# Mutations in a minibinder against a Streptomyces GPP34 family phosphoprotein

The binder covered a mixed surface of a GPP34 family phosphoprotein from an unclassified Streptomyces: two strands joined by a hydrophobic loop, beside a patch rich in basic side chains. All structures and binding effects described here came from prediction, not laboratory measurement.

Target sequence: MELTLAEELLLLSRNEQSGRLAAGEAVSFGVAGAVLMELALDGRIGVRDNRLVALDGGSGALAVRQAGPAAEELWKRIREQRRPRRAARWVGSARNDKAYQKVRTGLRDRGIVHAERHRVLGLFPATRWTEADPVPGVEIRDRVARAVSGGDADERTVALVLLVDASELSTRVFPRIDRRTRKDRLRKFAAGPWASEPVGEAVRAVTKGVTGALSSARAAQAANN

Starting binder, 63 residues: DDDTDVDRATLENIVRIWIKGEDDIDDEEERERAMRGYFELASRKYGISYNAFLRAYRRLKRQ

Backbone model:
Amino acid sequence: MELTLAEELLLLSRNEQSGRLAAGEAVSFGVAGAVLMELALDGRIGVRDNRLVALDGGSGALAVRQAGPAAEELWKRIREQRRPRRAARWVGSARNDKAYQKVRTGLRDRGIVHAERHRVLGLFPATRWTEADPVPGVEIRDRVARAVSGGDADERTVALVLLVDASELSTRVFPRIDRRTRKDRLRKFAAGPWASEPVGEAVRAVTKGVTGALSSARAAQAANN
Amino acid sequence: DDDTDVDRATLENIVRIWIKGEDDIDDEEERERAMRGYFELASRKYGISYNAFLRAYRRLKRQ
């Protein structure tokens, strides 16, 4: 099954007991960041002076279907931006353009999650979003758990683990791995052989962009409330 | 702060009903719409101002 990073992150976010997808500020920024991270792994964005720039290159024959419409639209906006912007700006932009909701709806349209209408307090229409089949989520979790526990990991799996951490999902995704062990493994990923490559630089920038965008949104809400 | 005719215990009970209900709403946009609809009903029935509702909401969520 071919899933985007954003789809994988959202499935990892589910509550394993109920199957309900996580919904909230941190995961919404994380999913937005995952859309941008797909471009980074594809070599379609790079870093110049700590800001993102669009690149015309891409990975091989499978890249056409991997990016999806949200990533293609975001790449075009980055390419058309006169002054390059930091990753956090683009994560915030993608979130404000409903990246989380679009990814969730896409999973529903593919039959991977269910959307069930119900009423809250007898009056207010609401939608409950749950896994239709737990197998994809279990398979993704097993893959990232092996990577965090010291197993081999490709760049895509490393990026997904970084997004889990930046989305504040680590306790849910890795309930039997303590915080110190997770952070140590993340540091080892950051020092790995691809870390000095342009792809590694872009992956780190997007990761920092997620945490930065989330922190900025929380600071703005605290100041307003 | 805004004027309200209900006592604190009644205000907090009205807000607790909302807090319990919002736990069943996963989507942020649906939750915002439902919160606004619930507030409008409470305002019309009990005369609760938005500021009083929001202050009680924030206070109870911190607990």

Initially, the binder's first two helices met target Leu121 and Phe124, while its acidic stretch from Asp23 to Glu30 faced the basic patch. Each mutant was made from, and compared with, the best design so far, called the incumbent. Mutations were carried forward only where stated.

## Arginine 8 to glutamate, tryptophan 18 to tyrosine, methionine 35 to histidine, tyrosine 38 to phenylalanine

This mutant came out far behind in the prediction and could not be placed reliably on the target. Of the replaced residues, only Tyr38 had made substantial contact, with target Leu121 and Phe124, but the loss of its hydroxyl was not tested alone.

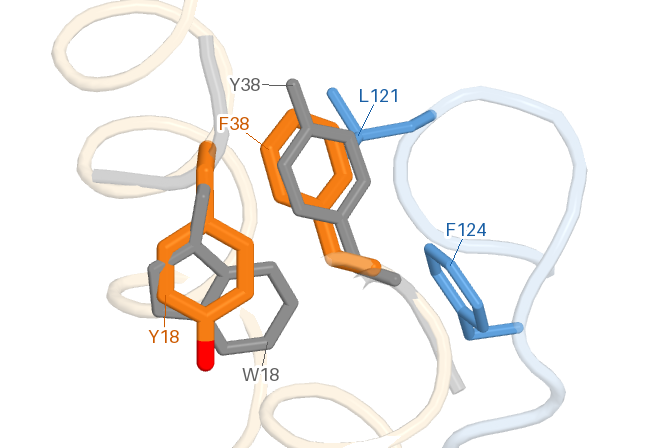
Tyrosine 38 to phenylalanine and tryptophan 18 to tyrosine, with old side chains gray, new ones orange, and target Leu121 and Phe124 blue. Here and below, any dashes link polar atoms that lie close in one sampled model; the text follows the consensus of the predictions, so the two can differ.

## Glutamate 28 to methionine, methionine 35 to arginine, glycine 37 to alanine

These second-helix mutations were predicted to weaken binding greatly. Binder Glu28 had formed a salt bridge with target Arg95, and binder Gly37 had grazed target Phe124. With no dependable complex to inspect, the cause remained open.

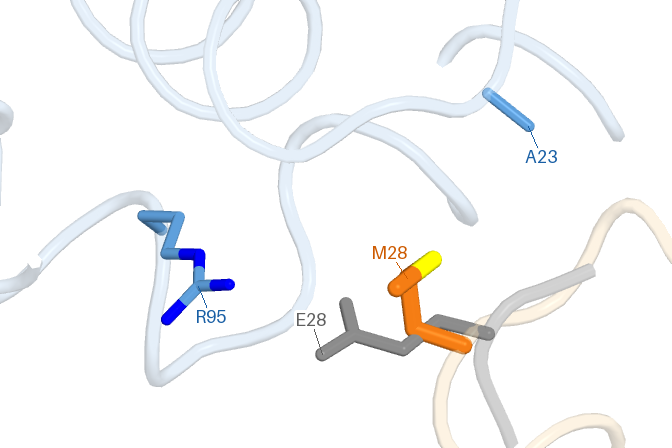
Glutamate 28 to methionine, near target Ala23 and Arg95.

## Glutamate 30 to glutamine, alanine 34 to tyrosine, tyrosine 38 to methionine

The mutant severely underperformed in silico, and its placement was uncertain. Binder Glu30 had paired with target Arg117 and hydrogen-bonded to target Thr127. Glutamine removed that charge, while tyrosine may have been too large where binder Ala34 had met target Phe124.

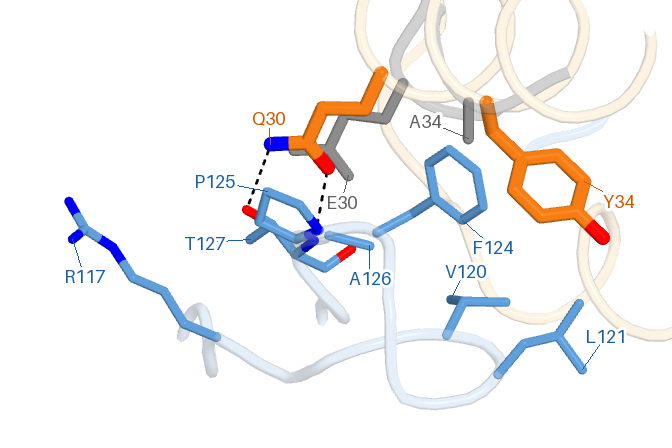
Glutamate 30 to glutamine and alanine 34 to tyrosine, with target Arg117, Phe124 and Thr127.

## Isoleucine 17 to valine, alanine 34 to leucine, tyrosine 38 to phenylalanine, arginine 58 to phenylalanine

A much poorer predicted binder resulted, with no settled orientation. The first three mutations reshaped the face lying against target Leu121 and Phe124, possibly spoiling its fit. Phenylalanine also lacked the polar groups of binder Arg58, which had hydrogen-bonded to target Asn225.

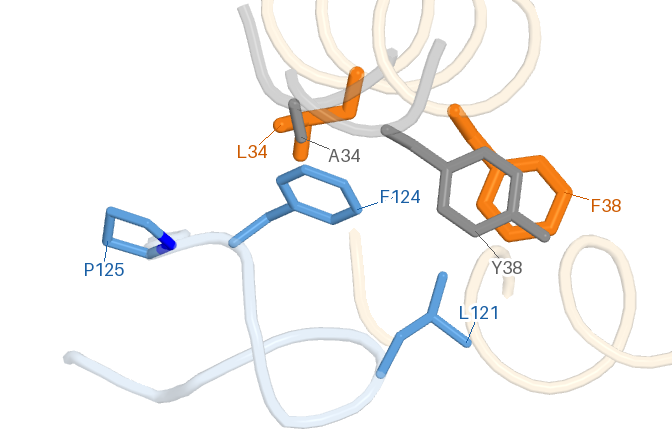
Tyrosine 38 to phenylalanine and alanine 34 to leucine, beside target Leu121, Phe124 and Pro125.

## Isoleucine 17 to valine, aspartate 26 to tyrosine, glutamate 29 to methionine

This mutant was expected to be a far weaker binder. No convincing complex emerged, perhaps because uncharged residues could not replace the salt bridges from binder Asp26 and Glu29 to target Arg20 and Lys98, respectively.

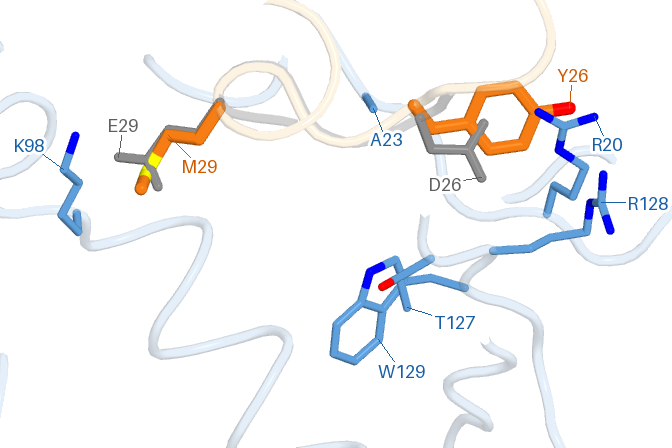
Aspartate 26 to tyrosine and glutamate 29 to methionine, overlaid on the incumbent's pose near target Arg20 and Lys98.

## Aspartate 27 to tyrosine, glutamate 29 to lysine, alanine 34 to glycine

The prediction put this mutant far behind and left its position unresolved. Binder Asp27 had paired with target Arg104, and the new Lys29 put positive charge where an acid had met target Lys98, plausibly causing repulsion.

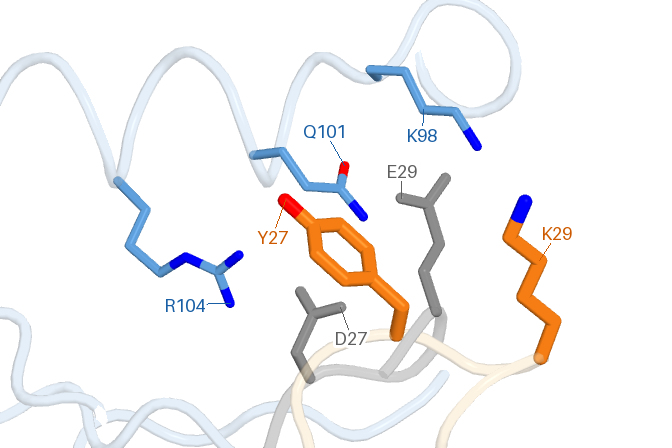
Aspartate 27 to tyrosine and glutamate 29 to lysine, with target Lys98, Gln101 and Arg104.

## Glutamate 30 to aspartate, tyrosine 38 to isoleucine, arginine 58 to glutamine

Together these were predicted to weaken binding. Binder Asp30 still reached the backbone of target Thr127 but lost target Arg117. Binder Ile38 kept target Phe124 but not Leu121, and binder Gln58 only brushed target Asn225. The shorter side chains apparently lacked reach.

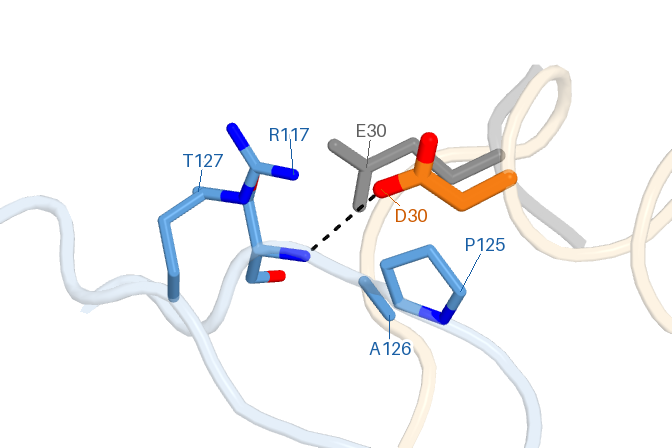
Glutamate 30 to aspartate, near target Arg117, Ala126 and Thr127.

## Glycine 21 to alanine, glutamate 28 to methionine, glutamate 29 to aspartate

This mutant outperformed the incumbent in silico and replaced it. The added methyl of binder Ala21 rested on target Leu121. Binder Met28 traded the salt bridge with target Arg95 for packing against target Gly24 and Ser28, while binder Asp29 kept target Lys98. Binder Asp26 also gained backbone hydrogen bonds to target Arg104 and Thr127. Met28 had earlier accompanied a large loss, so its companion mutations evidently mattered.

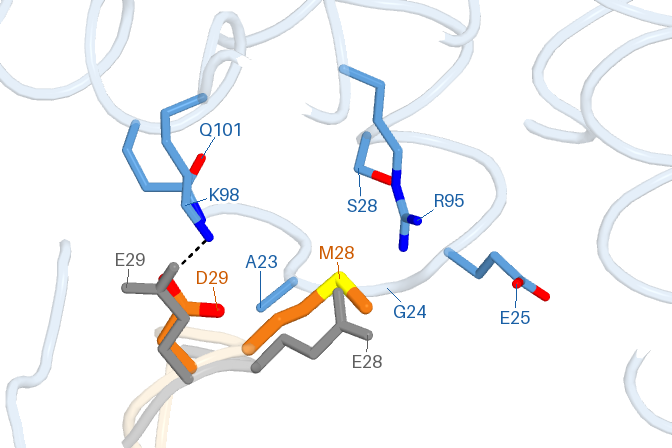
Glutamate 28 to methionine and glutamate 29 to aspartate, with target Gly24, Ser28, Arg95 and Lys98.

## Aspartate 26 to glycine, aspartate 29 to glycine, arginine 31 to lysine, tyrosine 38 to isoleucine

Predicted binding weakened sharply. The glycines gave up salt bridges to target Arg20 and Lys98 and may have loosened the binder's backbone. Binder Ile38 still met target Leu121 and Phe124, making the lost acids the likelier explanation.

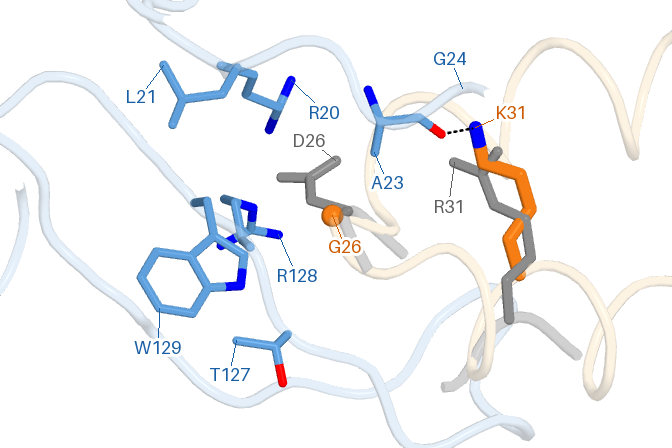
Aspartate 26 to glycine and arginine 31 to lysine, near target Arg20, Ala23 and Arg128.

## Aspartate 23 to glutamate, alanine 42 to glutamine, phenylalanine 53 to alanine

The mutant came out ahead in the prediction and became the incumbent. Its contacts did not explain why. Binder Glu23 kept a backbone hydrogen bond to target Arg20, the other two positions made no persistent contact, and binder Ile17 lost its packing against target Leu121.

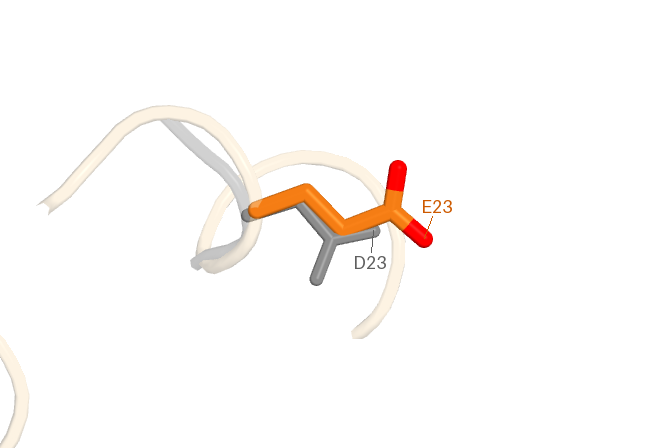
Aspartate 23 to glutamate, with no target residue close enough to draw.

## Aspartate 24 to glutamate, aspartate 26 to asparagine, aspartate 29 to glutamate, glutamate 30 to glutamine

Although conservative, these mutations gave a far poorer predicted binder with no trustworthy placement. Binder Asp24 had bridged target Arg20 and Arg128, and binder Asp26 had shared that Arg20. Lengthening two acids and neutralizing two others probably disturbed a closely fitted polar network.

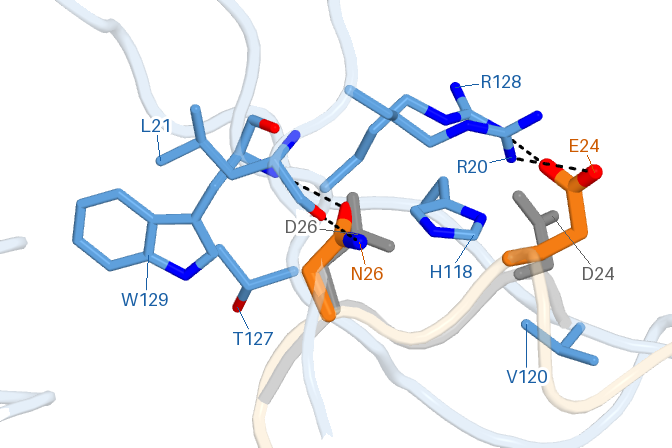
Aspartate 26 to asparagine and aspartate 24 to glutamate, with target Arg20, His118 and Arg128.

## Methionine 28 to aspartate, tyrosine 38 to phenylalanine, leucine 41 to alanine

This combination underperformed heavily in silico. Binder Met28 had lain along target Ala23, Gly24 and Glu25, packing that the short, charged aspartate did not reproduce. Binder Asp26 also lost backbone hydrogen bonds. Binder Phe38 kept tyrosine's partners, pointing tentatively to position 28.

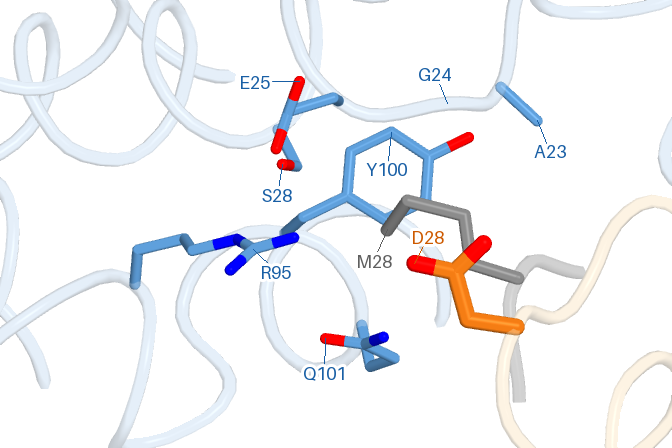
Methionine 28 to aspartate, beside target Ala23, Gly24, Glu25 and Arg95.

## Alanine 21 to valine, aspartate 24 to glutamate, arginine 31 to asparagine, alanine 34 to serine

Much weaker binding was expected, and the complex was poorly defined. Valine may have crowded target Leu121, serine brought a hydroxyl to a nonpolar contact with target Phe124, and glutamate may have overshot target Arg20 and Arg128.

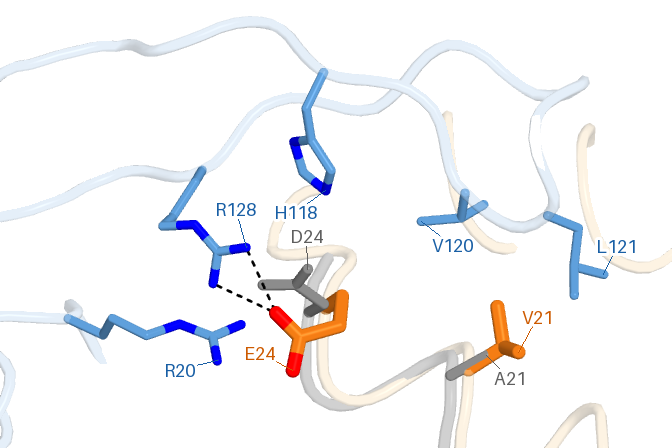
Aspartate 24 to glutamate and alanine 21 to valine, near target Arg20, Leu121 and Arg128.

## Aspartate 3 to valine, tryptophan 18 to tyrosine, methionine 35 to arginine, tyrosine 38 to tryptophan

These mutations were predicted to strengthen binding, and all were carried forward. Binder Trp38 set a broader ring against target Leu121 and Phe124, while binder Tyr18 only skimmed that leucine. Binder Val3 and Arg35 made no lasting contact. The larger ring may have covered the hydrophobic loop better, although its effect was not isolated.

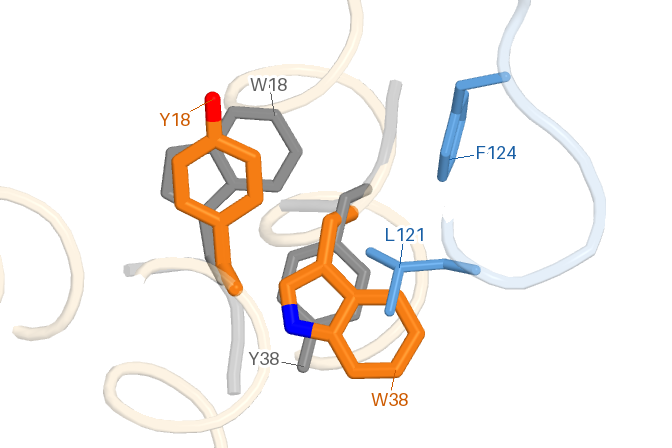
Tyrosine 38 to tryptophan and tryptophan 18 to tyrosine, with target Leu121 and Phe124.

## Isoleucine 17 to glycine, aspartate 27 to valine, alanine 34 to tryptophan

The mutant fell far behind in the prediction, without a credible bound arrangement. Valine removed the acid paired with target Arg104, tryptophan probably crowded target Phe124, and glycine may have destabilized the binder's first helix.

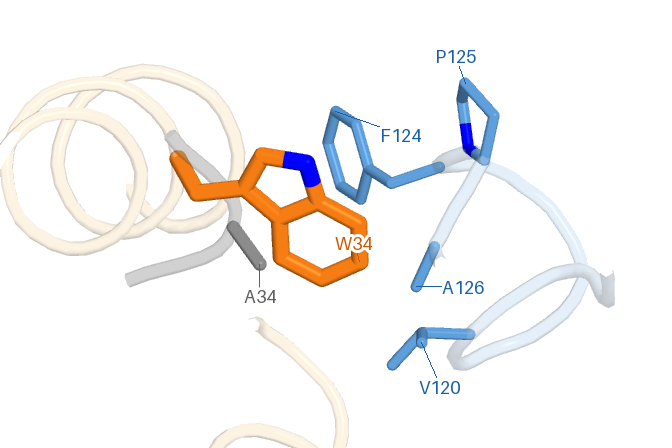
Alanine 34 to tryptophan, near target Val120, Phe124, Pro125 and Ala126.

## Arginine 8 to glutamate, arginine 33 to alanine, leucine 41 to isoleucine

Predicted binding was essentially unchanged, and the incumbent stayed. Binder positions 8 and 33 had no stable target partners, and Ile41, like leucine, only grazed target Leu123 and Phe124. Binder Arg58 lost its hydrogen bond to target Asn225 at no evident cost.

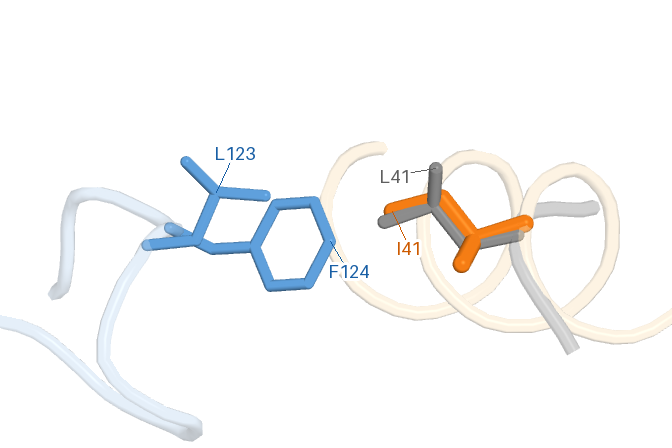
Leucine 41 to isoleucine, beside target Leu123 and Phe124.

## Aspartate 5 to glycine, glutamate 23 to aspartate, methionine 28 to glutamate, aspartate 29 to glutamate

This partial reversion was a much poorer predicted binder. Binder Glu28 regained target Arg95 but gave up target Ala23 through Glu25, and binder Asp24 and Asp26 lost some packing. The salt bridge seemed a poor exchange for methionine's fit, though the other mutations may have contributed.

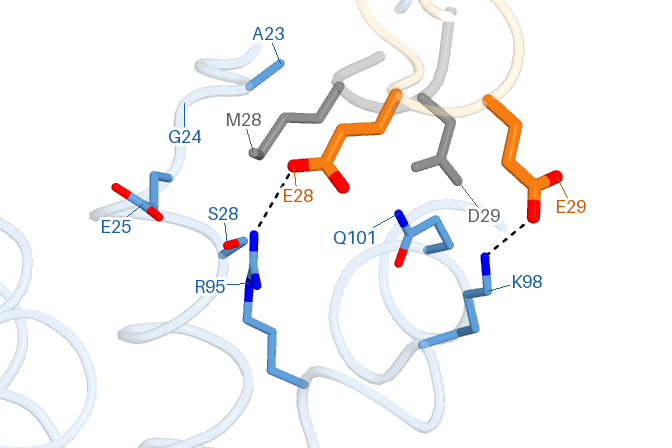
Methionine 28 to glutamate and aspartate 29 to glutamate, with target Gly24, Arg95 and Lys98.

## Glutamate 30 to aspartate, arginine 31 to aspartate, glycine 37 to alanine, tryptophan 38 to phenylalanine

In silico, this mutant underperformed by a wide margin and found no reliable position. Shortening binder Glu30 may have strained its hydrogen bonds to target Thr127, while phenylalanine offered target Leu121 and Phe124 less surface than tryptophan.

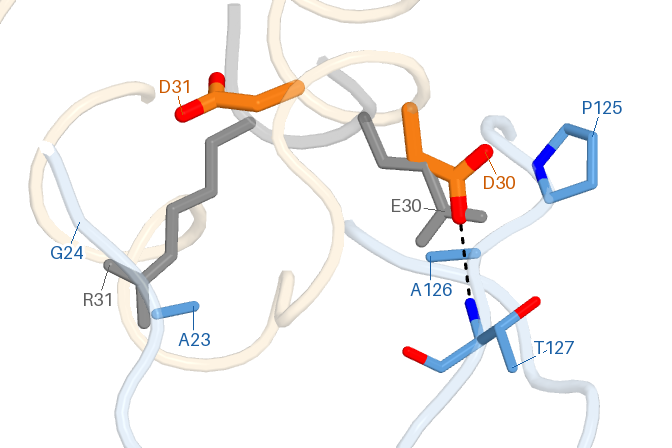
Glutamate 30 to aspartate and arginine 31 to aspartate, near target Ala23, Ala126 and Thr127.

## The final design and what the target favored

The best design was the mutant that introduced Trp38, a far better predicted binder than the start. Its accumulated changes were Val3, Tyr18, Ala21, Glu23, Met28, Asp29, Arg35, Trp38, Gln42 and Ala53.

Final sequence: DDVTDVDRATLENIVRIYIKAEEDIDDMDERERARRGWFELQSRKYGISYNAALRAYRRLKRQ

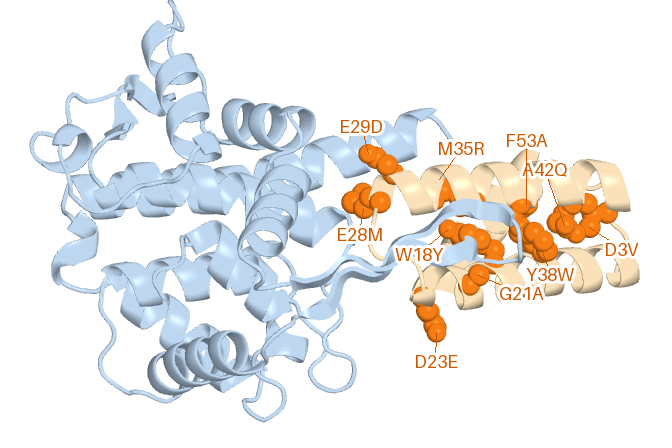
The final complex, with the target pale blue, the binder pale orange and side chains differing from the start as orange spheres.

Because mutations came in groups, preferences at single positions remained inferences. The predictions favored binder acids matched to the target's polar patch: Asp24 and Asp26 at target Arg20 and Arg128, Asp27 at target Arg104, Asp29 at target Lys98, and Glu30 at target Thr127. Within that stretch, they favored nonpolar Met28 along target Ala23 through Glu25. Binder Ile25, never varied, lay against target Val120 and Ala126.

Against target Leu121 and Phe124, the predictions favored small binder residues, Ala21 and Ala34, beside a large aromatic Trp38. They disfavored combinations that replaced the binder's Ala34, returned an acid to position 28, or neutralized or resized the final design's acids at positions 24, 26, 27, 29 and 30.